# Side-Chain Edits in a Nanobody Against an HPt Domain-Containing Protein

The target is the HPt domain-containing protein from *Arthrobacter* sp. MYb227, possibly one domain of it.

Target sequence: MGYLIMSFSPENVSMAMSTGALDSMVCPGTLDKLAEDLGDEYTSRFVMQFCAMLPTRLSRLEEAMRGINSVAGQDAALSLKSGAFMAGATALAELAEALFRAFRDGLFDHLSELINRAREIGLRSIQILSNRFNE

Starting nanobody (VHH), the first parent: QVQLQESGGGLVQPGGSLRLSCAASGFISNYFQMRWYRQAPGEEREFVAFILLSIDITNYADSVKGRFTISRDNGKNTLYLQMNSLKPEDTAVYFCVAVKTRRNKSWGQGTQVTVSS

The two are predicted to dock like this:
Amino acid sequence: MGYLIMSFSPENVSMAMSTGALDSMVCPGTLDKLAEDLGDEYTSRFVMQFCAMLPTRLSRLEEAMRGINSVAGQDAALSLKSGAFMAGATALAELAEALFRAFRDGLFDHLSELINRAREIGLRSIQILSNRFNE
Amino acid sequence: QVQLQESGGGLVQPGGSLRLSCAASGFISNYFQMRWYRQAPGEEREFVAFILLSIDITNYADSVKGRFTISRDNGKNTLYLQMNSLKPEDTAVYFCVAVKTRRNKSWGQGTQVTVSS
């Protein structure tokens, strides 16, 4: 079985948020390093695009789940993981990896909960990154 | 370059409400976000709230969460801040900010909000 309930449980996410692990939910240094290497203009456009595309990427995951489409789900999960990792959204990247494995392994019964968690964590990650990078 | 004009400030009693407006002159559709900041006399400028223009996701400073609501109109050229349950510590000049990029920001001139009996 490709899933671990402990990895994706509300308790794991809630504990990270309640113990100050919000600072570890994202790696703010990732965008700072990107800005240092490629400049503020490029990095600001990247953050804007990452934020703008998140709802579409989450919607593709839901569509793949409803259509029982493992290939589309794996592709959407990898796209989400790649964008999240580059943005420093480390918790979201981990959830995207779990979504990828769930689609790959045909664990469609668990996808709705995982996608809901990804939506919640994605929202929090966008808020943190958008605030801290632009200060 | 966009120009921003705040309005709606004034004197209000504790527990009261005010609605601030920020009118933008020019296109803001390609801007990243709109923000509200405030500054009390002798203090540094403080973040209040933002809204991302592409997907309308919002965020608030802890000190105003649950009491203030940031929003914008359908034309997306006017930003609002609904302020409820106002407290004396909310007294400040409130600034509207349009953020195109990290280093490309346009500021309004501010509107005074005073919460006092």

Every structure and every binding outcome below was computed by a prediction model; none was measured in an experiment. Residues are numbered sequentially along each chain, not by an antibody scheme.

## Step 1: F50Y

F50 sits in the binder's CDR2, where its aromatic ring lay against the target's Q127, S130 and N131. The edit kept the ring and added a hydroxyl group. Predicted binding was sharply reduced, and the parent stayed as it was. The model no longer placed the binder reliably, so no contacts can be read for Y50. The ring was probably packed too closely to leave room for the extra polar group.

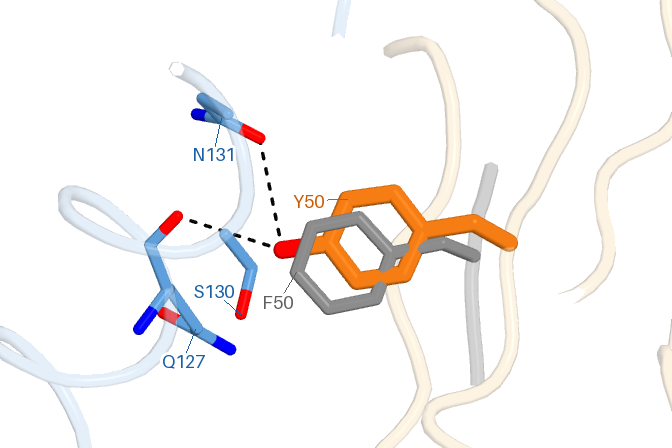
Close-up of F50Y, with the old side chain in gray, the new one in orange and the target's Q127, S130 and N131 in blue. Each close-up shows one of several predicted models, with close polar atoms joined by dashes; some don't hold up in repeat predictions, and the text doesn't count them.

## Step 2: N30G + F50Y + I57F

Three binder positions changed together. N30, in CDR1, made only a slight contact with the target's M48. F50 lay on Q127, S130 and N131, and I57, also in CDR2, rested on the target's L123 and I126. Computed binding went down by a large margin, and the parent was kept. No dependable placement came out for any of the three new residues. F50Y had already been harmful alone in this same parent, so the result says little about N30G or I57F.

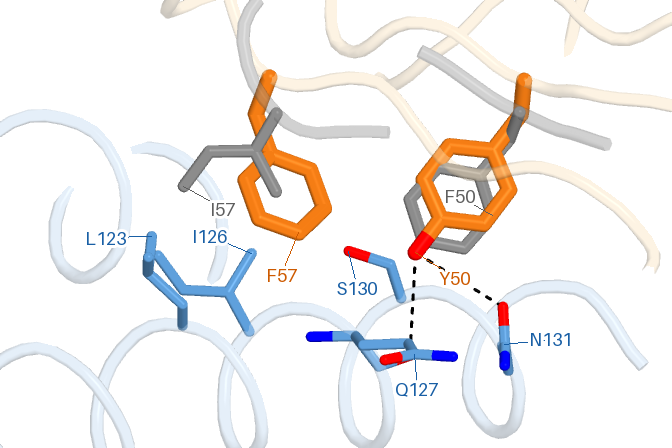
Close-up of F50Y and I57F, with the target's L123, I126, Q127, S130 and N131.

## Step 3: N30Q + F50L + I57H

The same three positions took different residues: a longer amide at 30, a branched aliphatic chain in place of the ring at 50, and a polar ring in place of the aliphatic chain at 57. The old contacts were those described in step 2. The combination was predicted to impair binding severely, and the parent was retained. Again the binder's position could not be trusted, and the three effects cannot be separated. Histidine is a doubtful partner for the greasy L123 and I126, but this step does not test it alone.

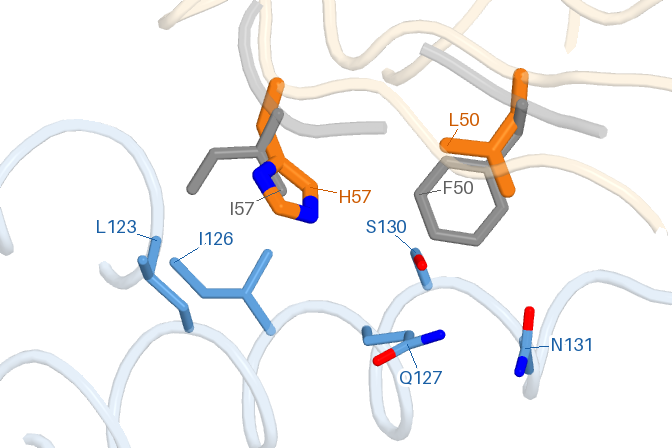
Close-up of F50L and I57H, with the target's L123, I126, Q127, S130 and N131.

## Step 4: R102T

R102, in the binder's CDR3, formed a salt bridge with the target's D40 and lay against F133, while its backbone hydrogen-bonded to S44. The edit put a short, uncharged side chain there. Predicted binding fell steeply, and the parent did not change. The model gave no reliable pose for T102. Loss of the positive charge opposite D40 is the likely reason, since threonine can neither form a salt bridge nor reach as far.

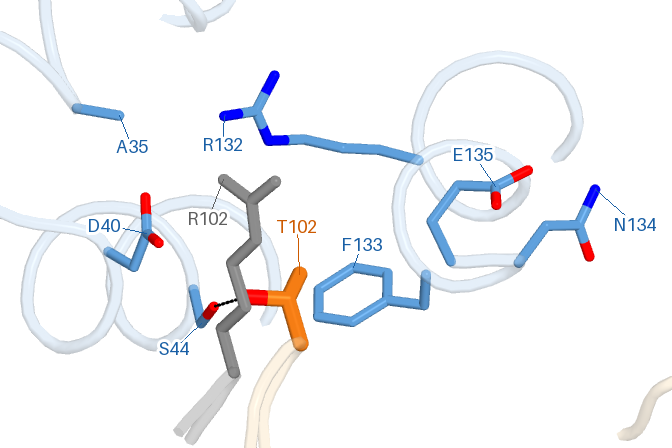
Close-up of R102T, with the target's A35, D40, S44, R132, F133, N134 and E135.

## Step 5: T101V

The neighbouring CDR3 residue, T101, touched the target's S44. Valine has nearly the same size and shape, with a methyl group where threonine has its hydroxyl. Predicted binding was essentially unchanged, and the edit was not carried forward. V101 still touched S44 and also reached E41. The similar size of the two side chains probably explains the small effect, and the hydroxyl seems to have mattered little.

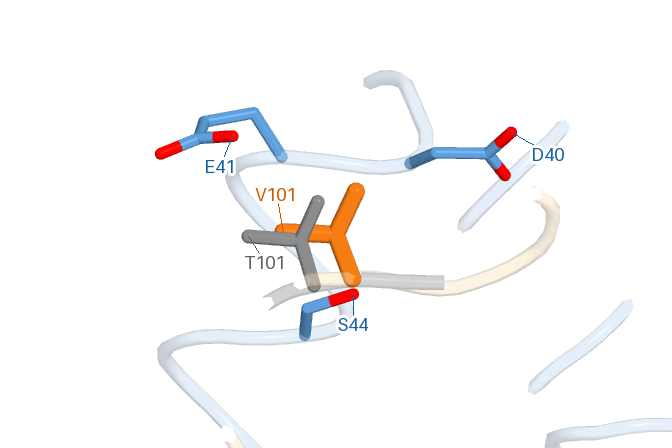
Close-up of T101V, with the target's D40, E41 and S44.

## Step 6: T58N

T58, in CDR2, met the target through its backbone, which hydrogen-bonded to Q127. The edit exchanged its side chain for a polar amide. Computed binding stayed about level, so the parent remained in place. N58 made the same backbone hydrogen bond to Q127. Because that contact does not come from the side chain, the exchange plausibly had little to disturb.

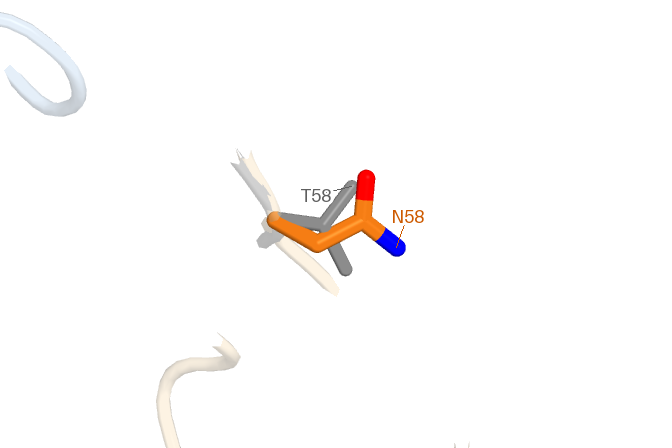
Close-up of T58N, with no target residue close enough to be drawn.

## Step 7: I57Y

Here position 57 was changed alone. I57 rested on the target's L123 and I126, two aliphatic side chains, and the edit replaced it with a large aromatic residue carrying a hydroxyl. Predicted binding dropped sharply, and the parent was kept. The new residue could not be placed with confidence. Tyrosine is both bulkier and more polar than isoleucine, and either property may suit this aliphatic spot poorly.

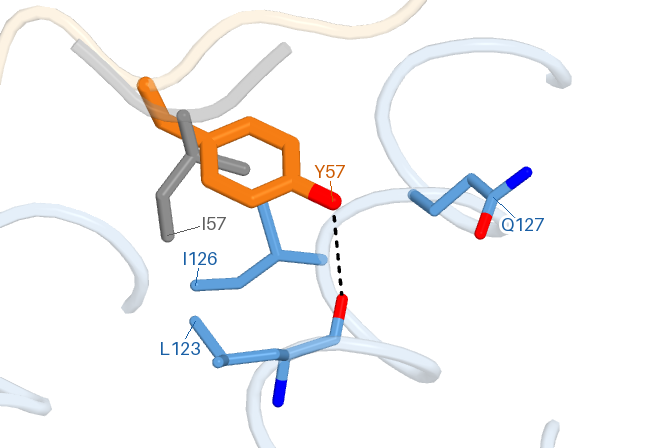
Close-up of I57Y, with the target's L123, I126 and Q127.

## Step 8: F32M + I57V + R103H

One edit fell in each CDR. F32, in CDR1, lay against the target's V47, M48, S130 and N134; I57 covered L123 and I126; R103, in CDR3, formed a salt bridge with D40. Together the edits were predicted to improve binding, and the triple variant became the new parent. M32 kept V47, M48 and N134 and exchanged S130 for S44. V57 touched only L123, and H103 hydrogen-bonded to D40. Nearby, the backbone hydrogen bond to S44 passed from R102 to K100, and T101 now touched D40. A flexible methionine may suit the mixed surface around M48, but this step alone cannot assign the gain.

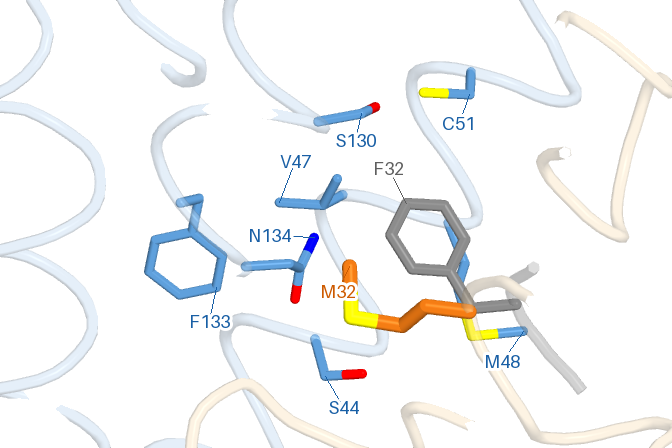
Close-up of F32M, with the target's S44, V47, M48, C51, S130, F133 and N134.

## Step 9: F50Y

The edit from step 1 was repeated in the new parent, where F50 still lay on the target's Q127, S130 and N131. Predicted binding was again far lower, and the parent stood. As before, the model was unsure where the binder sat. The changes at 32, 57 and 103 had not made the added hydroxyl tolerable, which fits the idea of a closely packed ring.

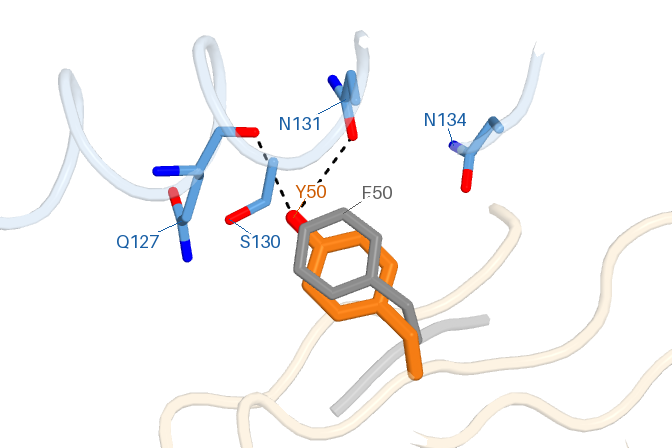
Close-up of F50Y in the later parent, with the target's Q127, S130, N131 and N134.

## Step 10: Q33Y + S54I + K105H

Q33, in CDR1, used its side chain to hydrogen-bond to the backbone of the target's S130 and also touched N134. S54, in CDR2, lay against A52, and the side chain of K105, in CDR3, hydrogen-bonded to the backbone of N134. The edits brought in a bulky aromatic, a greasy aliphatic and a shorter ring. Computed binding went down greatly, leaving the parent unchanged. None of the new residues had a trustworthy position. Two side-chain hydrogen bonds were put at risk at once, but the step does not show which edit did the damage.

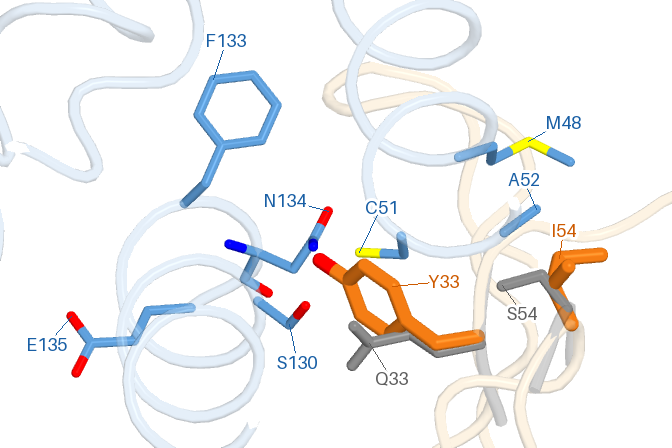
Close-up of Q33Y and S54I, laid onto the earlier design's pose, with the target's M48, C51, A52, S130, F133, N134 and E135.

## Step 11: Q33M

This edit changed position 33 alone. Q33 still bonded to the backbone of the target's S130 and touched N134, and methionine is of similar length but lacks the amide. The edit was predicted to impair binding strongly, and the parent was retained. No confident placement was obtained for M33. The likely cause is loss of the amide's hydrogen bond, which a nonpolar side chain cannot replace.

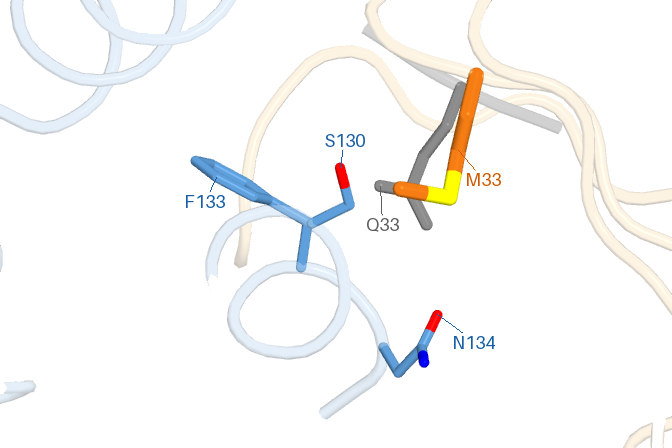
Close-up of Q33M, with the target's S130, F133 and N134.

## Step 12: H103R

H103 hydrogen-bonded to the target's D40. The edit restored the arginine of the starting design while leaving M32 and V57 in place. Predicted binding improved, and this variant became the parent. R103 made only a marginal contact with D40, so the contacts do not explain the gain; a full positive charge near an acidic residue may still help. The result also suggests that R103H had held back the triple variant of step 8, whose gain then came from F32M, I57V or both.

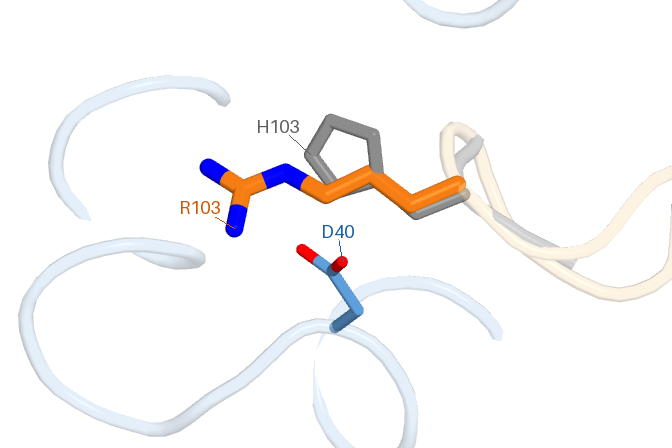
Close-up of H103R, with the target's D40.

## Step 13: N59D

N59, in CDR2, touched the target's Q127. The edit replaced its neutral amide with a negatively charged carboxylate of almost the same size. Computed binding went up, and D59 was carried into the parent. It kept the contact with Q127 and added a salt bridge with the target's R124, while F47, in the binder's framework, now touched N131. The new pairing of opposite charges is the probable source of the gain.

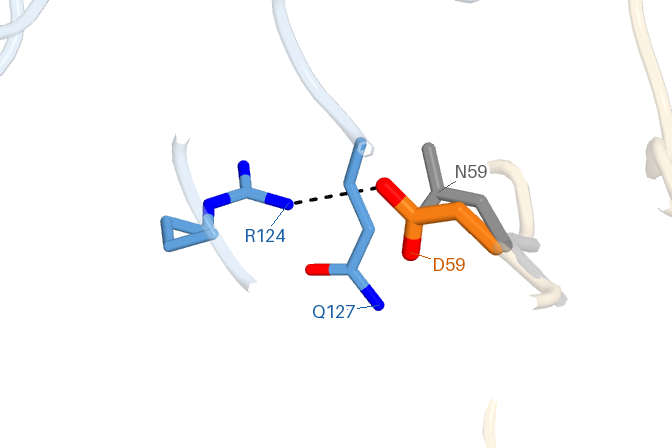
Close-up of N59D, with the target's R124 and Q127.

## Step 14: I55V + K100N + K105Q

I55, in CDR2, lay against the target's C51 and A52. In CDR3, K100 hydrogen-bonded to S44 through its backbone, and the side chain of K105 hydrogen-bonded to the backbone of N134 and E135. The edits shortened the first residue and removed the positive charge from the other two. Predicted binding was much reduced, and the parent remained. The model did not settle on a dependable pose, so the harm cannot be assigned to one position. Losing a lysine beside the acidic E135 is one possible contributor.

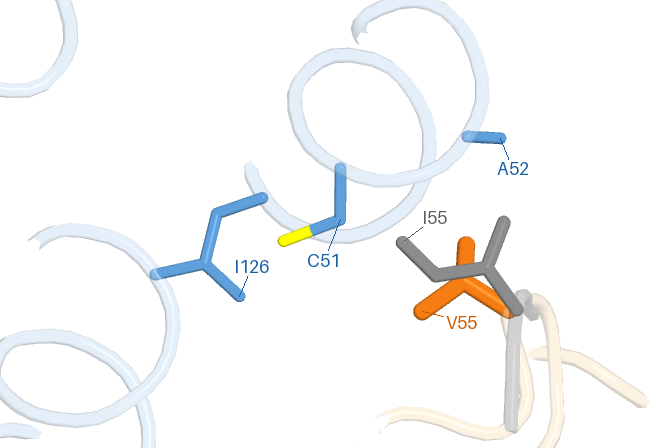
Close-up of I55V, laid onto the earlier design's pose, with the target's C51, A52 and I126.

## Step 15: F50I

F50 still lay on the target's Q127, S130 and N131 when this edit replaced its ring with a smaller, branched aliphatic chain. Predicted binding fell heavily, and the parent was kept. I50 only grazed S130 and N131. R35, in CDR1, exchanged its bond to the N131 side chain for bonds to the backbone of S130 and N131 and touched N134, while L52, in CDR2, lost C51. The new R35 contacts evidently did not compensate, probably because isoleucine cannot cover the area the ring had covered.

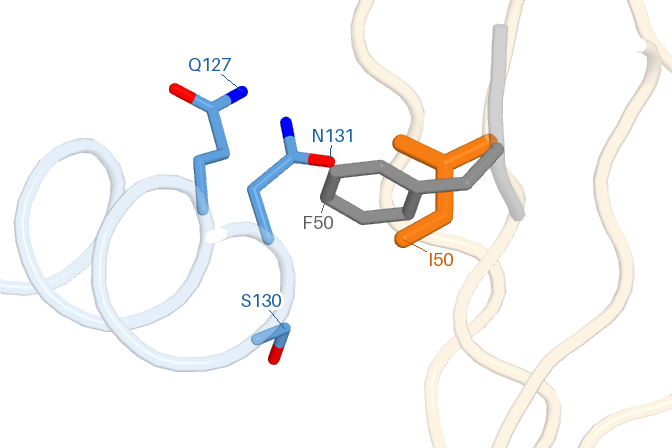
Close-up of F50I, with the target's Q127, S130 and N131.

## Step 16: F50L + R103Y + K105I

F50 made the contacts described in step 15, R103 lay at the margin of D40, and the side chain of K105 hydrogen-bonded to the backbone of N134 and E135. The edits removed one aromatic ring and two positive charges. Predicted binding was sharply reduced, and the parent stayed. No new contacts could be read with confidence. Isoleucine cannot make the hydrogen bonds of K105, but the three effects remain entangled.

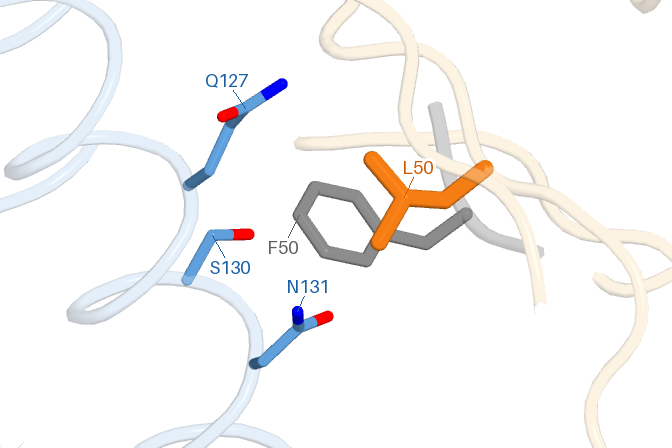
Close-up of F50L, with the target's Q127, S130 and N131.

## The best design

The best design was the parent from step 13, which is the starting nanobody with F32M + I57V + N59D. Its predicted binding was far better than the start's, and its modelled interface was confident.

Best design: QVQLQESGGGLVQPGGSLRLSCAASGFISNYMQMRWYRQAPGEEREFVAFILLSIDVTDYADSVKGRFTISRDNGKNTLYLQMNSLKPEDTAVYFCVAVKTRRNKSWGQGTQVTVSS

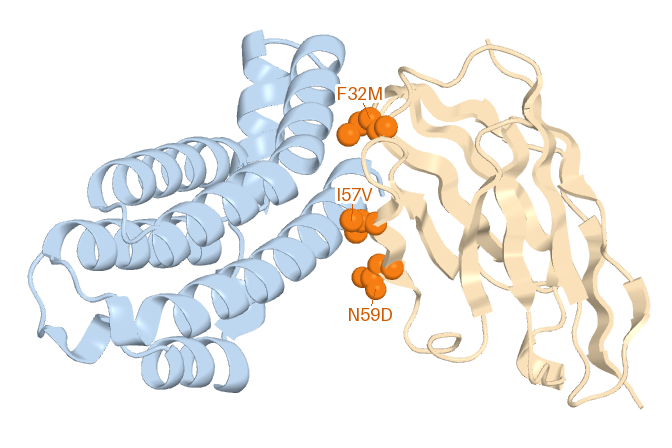
The whole final complex, with the target in pale blue, the binder in pale orange and the side chains that differ from the start as orange spheres.

## What this target wants from a binder

The predictions favor a phenylalanine at binder position 50, against the target's Q127, S130 and N131. Tyrosine and isoleucine each failed there alone, and leucine failed only in combinations. Position 33 favors glutamine, whose side chain bonds to the backbone of S130; methionine was a poor substitute. Position 102 favors arginine, which in the best design pairs with D32 and D40 and covers F133.

Position 57, beside L123, favors a compact aliphatic residue and disfavors tyrosine. Valine was accepted there, and methionine at 32, though their separate shares of the gain are unknown. Position 59 favors aspartate, facing R124. Position 103 favored arginine over histidine, for reasons the contacts leave unclear.

Positions 58 and 101 tolerated the one substitution each received. Positions 30, 54, 55, 100 and 105 were changed only alongside others, so their needs remain open, although keeping the lysine at 105 is the cautious choice. Overall, the predictions favor matching charges to the target's acids and to R124, and they warn against altering the ring at 50 or giving up the side-chain hydrogen bond at 33.